# Nanobody design against a gamma-butyrobetaine hydroxylase-like domain

The target is the gamma-butyrobetaine hydroxylase-like N-terminal domain-containing protein from a Planctomycetota bacterium.

Target sequence: MIEPVRMTQPSPELLLLTWKDGMESLHRGCELRRKCPCAGCIDEFTGAPILDPSTVPDDIQIRKIEVVGRYALRFLFSDGHDTGLFTFKFLRELAVKAQGQD

Starting nanobody, numbered sequentially along the chain: QVQLQESGGGLVQAGGSLRLSCAASGNISGAPDYGWYRQAPGKEREFVASIFRNGRTYYADSVKGRFTISRDNAKNTVYLQMNSLKPEDTAVYYCAVWWIDLGEGGKWYEYWGQGTQVTVSS

Modelled complex:
């Protein structure tokens, strides 16, 4: 399993991860917020979105980052939302998908 | 360890320019980036600009187009060129670097200079 080794923010709207295999992934706060996996944002039984992504501003900031165990991050966004658990596996999947689109 | 020392602050009239310097010592080659932050009296510290070892730069919207961050690797120094200064730019300016080492369960590394005062009079 490829895990991240380092994290920082180039700006409050961005998250930069460095992965064990040398990959770097740049994640926008708005992307993370729109894809928040918590039960308030995604129906846990159907997988359908509850959150309307158009309500998330493009410049939303990541105000705080918490490392949860050895497997996930939790973010406090500038809209006050902090209930999502972003596993390293999920973040890696987002990063790989984004590089395939570029 | 990284040690950071700011200089170049002072009093300047609105519309003027200042160039801040951040001299770095210790294991600077290991740090991922260096950033400038500022704190006005009674306000929270806010991001101003950052420059990464690969040369990428990032700016807060409030300074974009007026401030330029750069680095001189031979001198281990990061600069902030501040043009078209406004009274709202008045603050203590800090050079800093931080990151989280996730390979050891989320250890935080954070280094700050002592700050340099910038005062912009109208």
């Amino acid at each position: 399993m490829i895990e991240p080794v380092r994290m920082t923010q180039p700006s409050p709207e961005l998250l930069l991860l460095t992965w064990k295999d040398g990959m770097e992934s740049l994640h926008r706060g708005c992307e993370l917020r729109r894809k928040c996996p918590c039960a308030g944002c995604i129906d846990e039984f159907t997988g359908a979105p509850i959150l309307d992504p158009s309500t998330v501003p493009d410049d939303i900031q990541i105000r705080k980052i918490e490392v949860v165990g050895r497997y996930a991050l939790r973010f406090l966004f500038s809209d006050g939302h902090d209930t999502g658990l972003f596993t390293f596996k999920f973040l890696r999947e987002l990063a790989v998908k984004a590089q395939g689109q570029d | 360890q990284v040690q950071l020392q700011e200089s170049g602050g002072g009093l300047v009239q609105a519309g003027g320019s200042l160039r801040l310097s951040c001299a770095a010592s210790g294991n600077i080659s290991g740090a991922p980036d260096y950033g400038w932050y500022r704190q006005a009296p009674g306000k929270e510290r806010e991001f101003v600009a950052s420059i990464f070892r690969n040369g990428r730069t990032y700016y807060a919207d409030s300074v974009k187009g007026r401030f330029t961050i750069s680095r001189d690797n031979a001198k281990n120094t990061v600069y902030l060129q501040m043009n078209s200064l406004k009274p709202e730019d008045t603050a203590v300016y800090y050079c800093a670097v931080w990151w989280i080492d996730l390979g050891e369960g989320g250890k935080w590394y954070e280094y700050w200079g002592q700050g340099t005062q910038v005062t912009v009079s109208s």

All structures and effects on binding here are computed rather than measured, and reflect how a structure prediction model judges the interface.

## CDR3 and CDR1

Q: The starting nanobody is the first template. What happens with Ile100 to Gly and Glu104 to Gly, both in CDR3?

A: Predicted binding is far weaker. Ile100 rests against target Met7 and shares a backbone hydrogen bond with it, while Glu104 only grazes target Arg70. The new design cannot be placed reliably, perhaps because glycine at 100 loosens the backbone pairing.

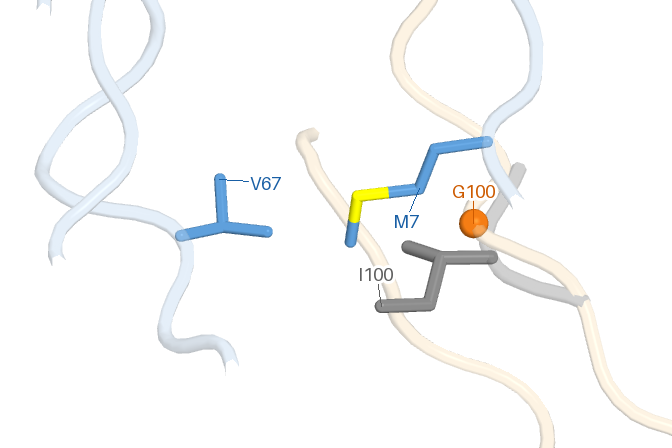
Ile100 to Gly near target Met7 and Val67, with the old side chain gray, the new one orange and target residues blue. Each close-up shows one of several predicted models, with close polar atoms joined by dashes; the description keeps to bonds found in a majority of the models.

Q: How does Pro32 to Trp in CDR1 fare alongside Asp101 to Lys in CDR3?

A: The design ranks far lower. Pro32 has no steady contact and Asp101 merely brushes target Val5, so the contacts do not explain why the model now finds no convincing pose.

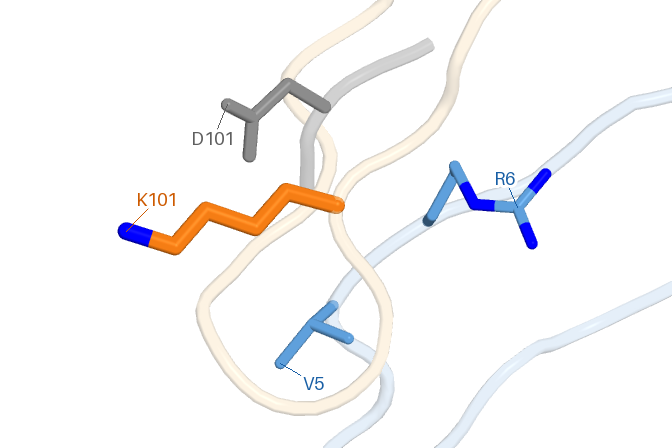
Asp101 to Lys, overlaid on the template's pose, beside target Val5 and Arg6.

Q: What about Trp98 to Ser with Glu104 to Ser in CDR3?

A: The pair is expected to hurt badly. Trp98 lies against target Thr8 and Gln9, with a backbone hydrogen bond to Thr8. Serine probably cannot cover that surface, though the new pose is uncertain and the replacements are not separated.

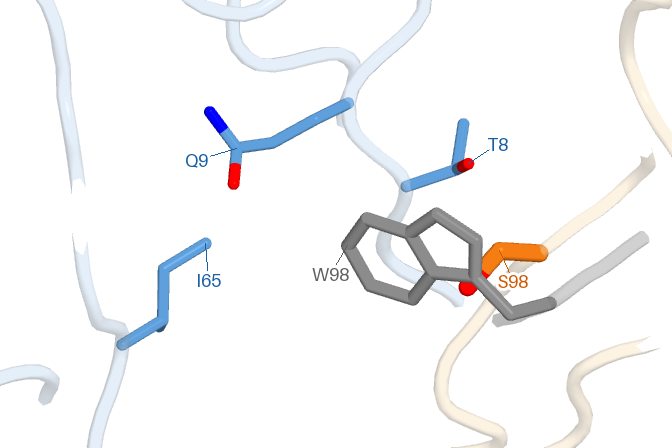
Trp98 to Ser near target Thr8, Gln9 and Ile65.

Q: What follows from Leu102 to Ile and Gly103 to Phe, further along CDR3?

A: By the model, the design is much less likely to bind. Leu102 nestles among target Pro4, Val5, Arg6, Met7, Val67 and Phe88, and pairs its backbone with Val5. No dependable pose remains, so altered branching, a bulky neighbor or both may spoil the fit.

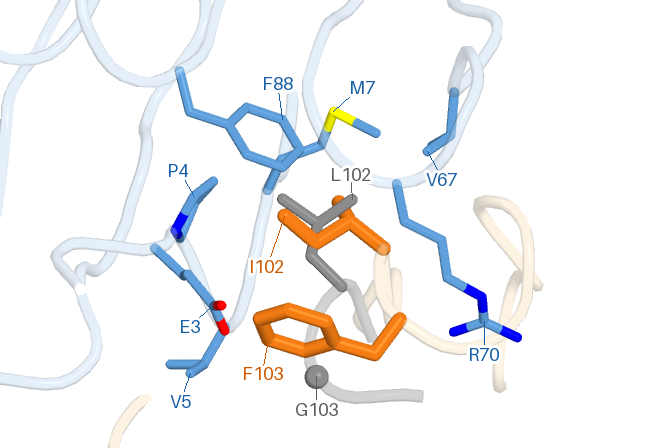
Leu102 to Ile and Gly103 to Phe around target Pro4, Val5, Met7 and Val67.

Q: And Asp101 to Leu with Leu102 to Asp?

A: This swap is predicted to diminish binding sharply. The model no longer settles on a placement, plausibly because a charged aspartate suits the largely nonpolar patch around position 102 poorly.

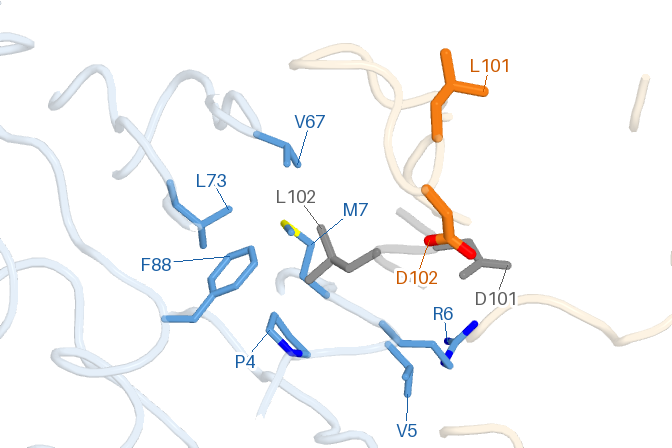
Asp101 to Leu and Leu102 to Asp near target Val5, Met7, Val67 and Phe88.

## CDR2 and target Pro10

Q: What do Phe52 to Leu and Tyr58 to Lys do together?

A: Predicted binding is much weaker. Both original rings touch target Pro10, with Phe52 also reaching target Thr8 and Leu16, and Tyr58 target Leu14. Lost aromatic packing may be the cause, but the new pose is unreliable and neither replacement is isolated.

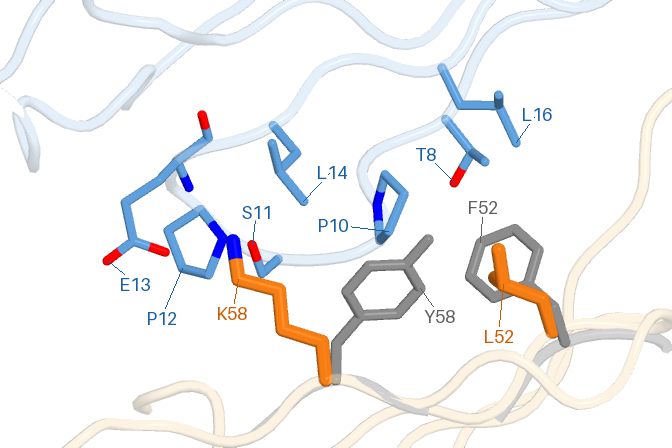
Phe52 to Leu and Tyr58 to Lys, overlaid on the template's pose, near target Pro10, Leu14 and Leu16.

## Along CDR3

Q: How does the model respond to Trp99 to Gln plus Leu102 to Asn?

A: It ranks the design far lower. Trp99 leans on target Arg6 and Leu102 fills the nonpolar patch, whereas the new design has no clear placement. Polar amides are probably poor substitutes for that packing.

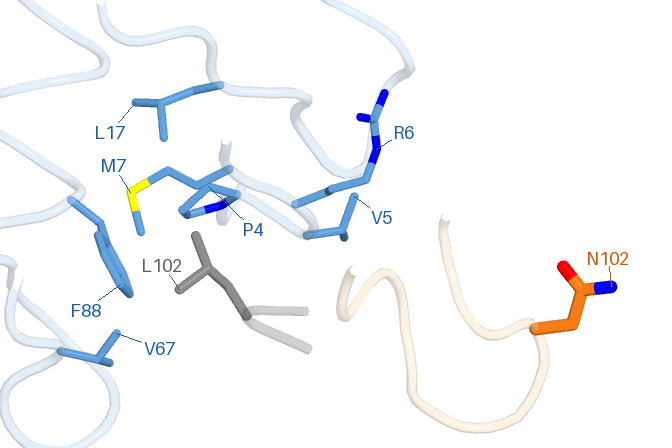
Leu102 to Asn, overlaid on the template's pose, among target Val5, Met7, Val67 and Phe88.

Q: What does Trp108 to Leu do alone?

A: It is expected to hurt greatly, so the starting nanobody stays the template. Trp108 only skims target Ile65, which leaves the loss of a reliable pose unexplained.

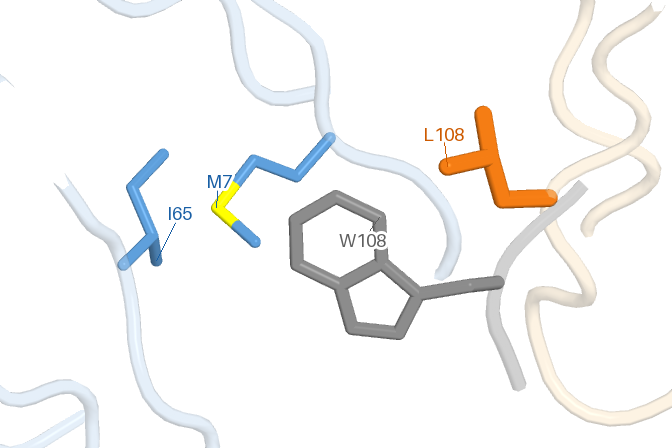
Trp108 to Leu, overlaid on the template's pose, near target Met7 and Ile65.

## Around target Thr8 and Pro10

Q: What comes of Asp33 to Val in CDR1 with Glu104 to Gly?

A: Predicted binding is stronger, and this design becomes the template. Asp33 hardly reaches target Thr8, whereas Val33 sits against target Pro10. Gly104 has no steady contact, and binder Phe52 loses its contact with Thr8. A nonpolar neighbor plausibly suits the proline ring, though either replacement could contribute.

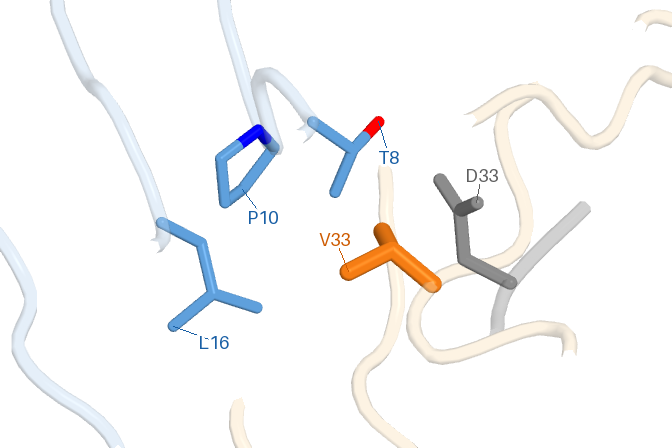
Asp33 to Val beside target Thr8, Pro10 and Leu16.

Q: On this template, how does Phe52 to Leu fare by itself?

A: It is predicted to boost binding and is carried forward. Leucine keeps the contact with target Pro10 and gives up target Leu16, so contacts alone do not explain the gain. The earlier setback with this replacement may reflect Tyr58 to Lys or the different template.

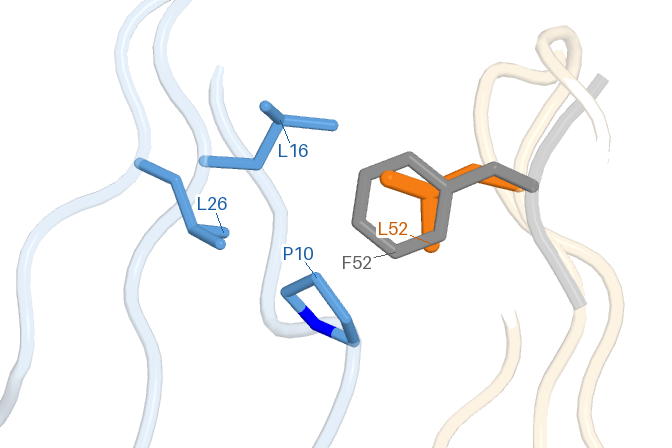
Phe52 to Leu near target Pro10, Leu16 and Leu26.

Q: What if Leu52 to Tyr is combined with Trp98 to Leu?

A: The design is far less likely to bind, by the model. Tyr52 leaves target Pro10 for Leu16 and Glu24, hydrogen bonding to the latter. Leu98 keeps the backbone bond to target Thr8 but loses the packing against Thr8 and Gln9. The new contacts apparently do not repay those losses.

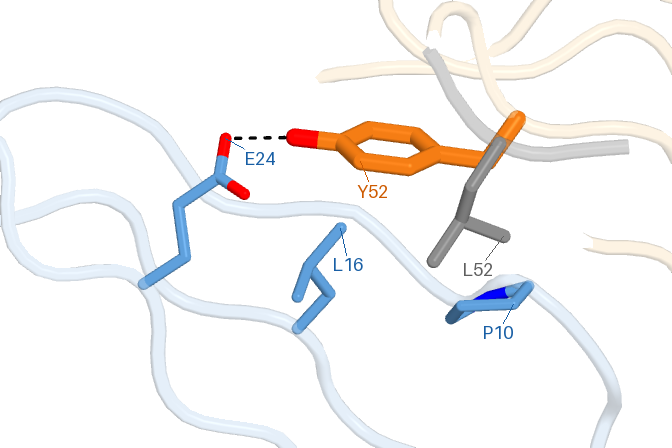
Leu52 to Tyr with target Pro10, Leu16 and Glu24.

## The target strand from Val5 to Thr8

Q: What is the effect of Trp98 to Ser with Gly103 to Phe?

A: Predicted binding is far weaker. Ser98 retains only the backbone bond to target Thr8. Phe103 presses against target Val5 but lacks the backbone hydrogen bond that Gly103 makes there in this template. Both losses may matter.

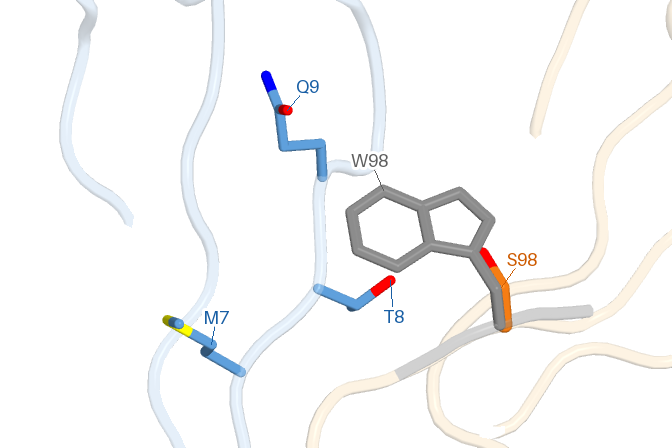
Trp98 to Ser beside target Met7, Thr8 and Gln9.

Q: Where does a design with Val33 to Glu and Gly103 to Trp rank?

A: It ranks far below the template. Val33 touches both target Thr8 and Pro10, while Glu33 gains a hydrogen bond to Thr8 and loses Pro10. Trp103 keeps the backbone bond to target Val5 and adds packing there and at target Lys20. Charge at 33 or bulk at 103 may outweigh these additions.

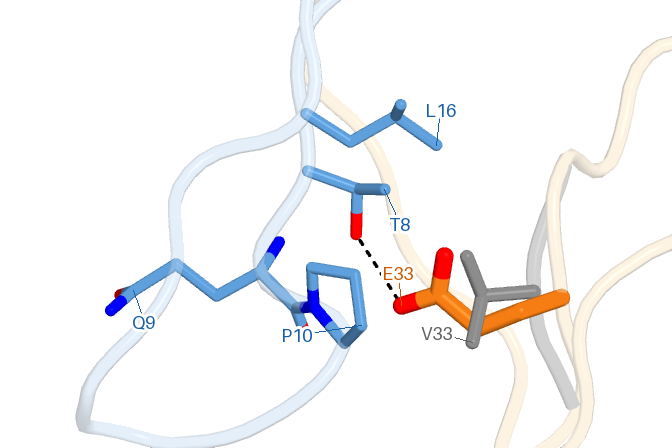
Val33 to Glu near target Thr8, Gln9 and Pro10.

Q: What about Trp98 to Ser with Lys107 to Asn?

A: The pair is expected to hurt. Neither residue at CDR3 position 107 has a steady contact, so the lost packing against target Thr8 and Gln9 is the likelier cause. The drop is smaller than when Gly103 to Phe accompanies Ser98, suggesting that phenylalanine carries its own cost.

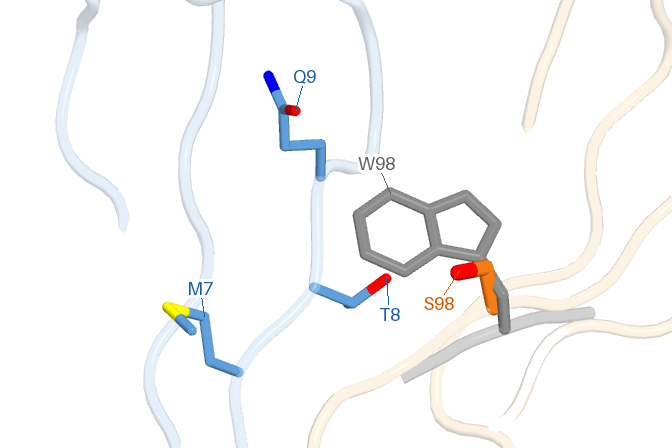
Trp98 to Ser with target Met7, Thr8 and Gln9.

Q: How do Trp98 to Leu and Leu102 to Met fare?

A: They are predicted to diminish binding, and the template stands. Met102 preserves leucine's contacts and adds target Phe88, which Leu102 does not reach in this template. Leu98 again loses the packing against target Thr8 and Gln9, making it the more probable culprit.

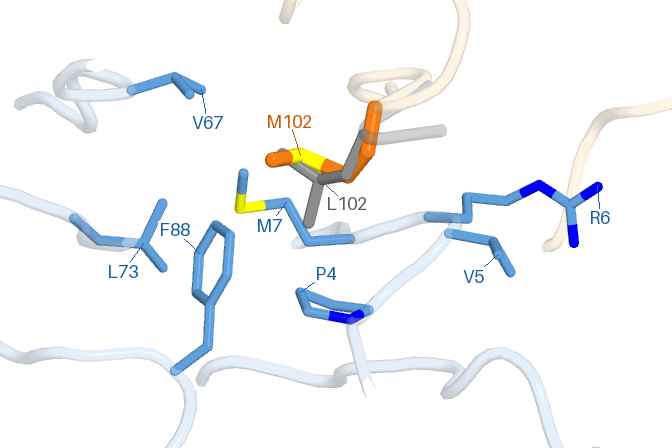
Leu102 to Met among target Pro4, Val5, Met7, Val67 and Phe88.

Q: What happens with Pro32 to Arg and Trp108 to Leu?

A: The design is more likely to bind, by the model, and both replacements are kept. In the template, Pro32 touches target Arg6 and Thr8. Arg32 stays against Arg6 despite their shared charge and forms a salt bridge with target Glu24. Binder Gly30 loses its backbone bond to Arg6, while binder Arg53 no longer sits near that like charge.

Leu108 makes no steady contact. The salt bridge may drive the gain, but the contacts do not show why Trp108 to Leu is tolerated here.

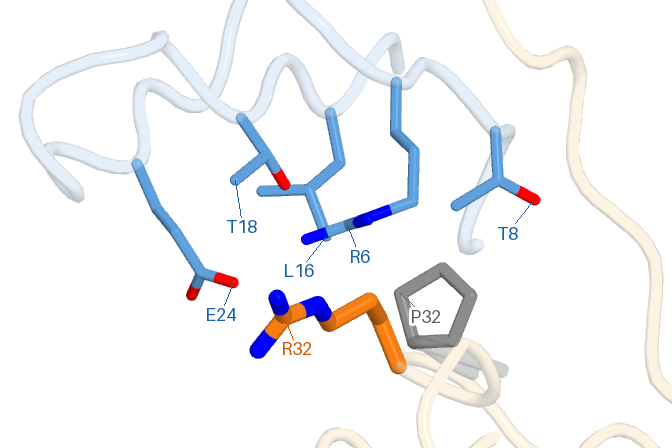
Pro32 to Arg near target Arg6, Thr8 and Glu24.

## The whole interface

The best design carries Pro32 to Arg, Asp33 to Val, Phe52 to Leu, Glu104 to Gly and Trp108 to Leu. Its predicted binding is far stronger than the starting nanobody's, and its interface is modelled with confidence.

Final sequence: QVQLQESGGGLVQAGGSLRLSCAASGNISGARVYGWYRQAPGKEREFVASILRNGRTYYADSVKGRFTISRDNAKNTVYLQMNSLKPEDTAVYYCAVWWIDLGGGGKLYEYWGQGTQVTVSS

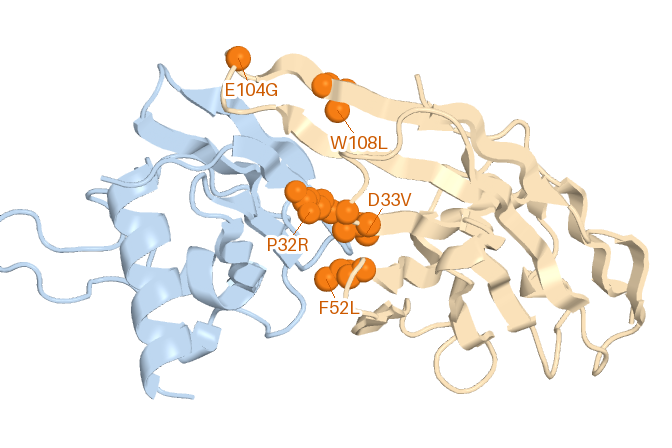
The final complex, with the target pale blue, the binder pale orange and side chains that differ from the start as orange spheres.

The predictions favor a CDR3 whose backbone hydrogen bonds along the target strand, with binder positions 98, 100 and 102 meeting target Thr8, Met7 and Val5. They favor a large aromatic at 98 and nonpolar side chains at 100 and 102, with Trp99 against target Arg6, although this evidence comes from paired replacements.

Around target Pro10, the model prefers modest nonpolar side chains, Val33 and Leu52, alongside the binder's retained Phe47 and Tyr58 rings and the hydrogen bond from Ser50. A positive side chain at 32 that reaches target Glu24 also appears useful.

Designs rank lower when they shrink Trp98 or include a polar residue at 102, bulk at 103 or glutamate at 33. Added contacts elsewhere do not rescue predicted binding when packing at target Thr8, Gln9 or Pro10 is lost from positions 98 or 33.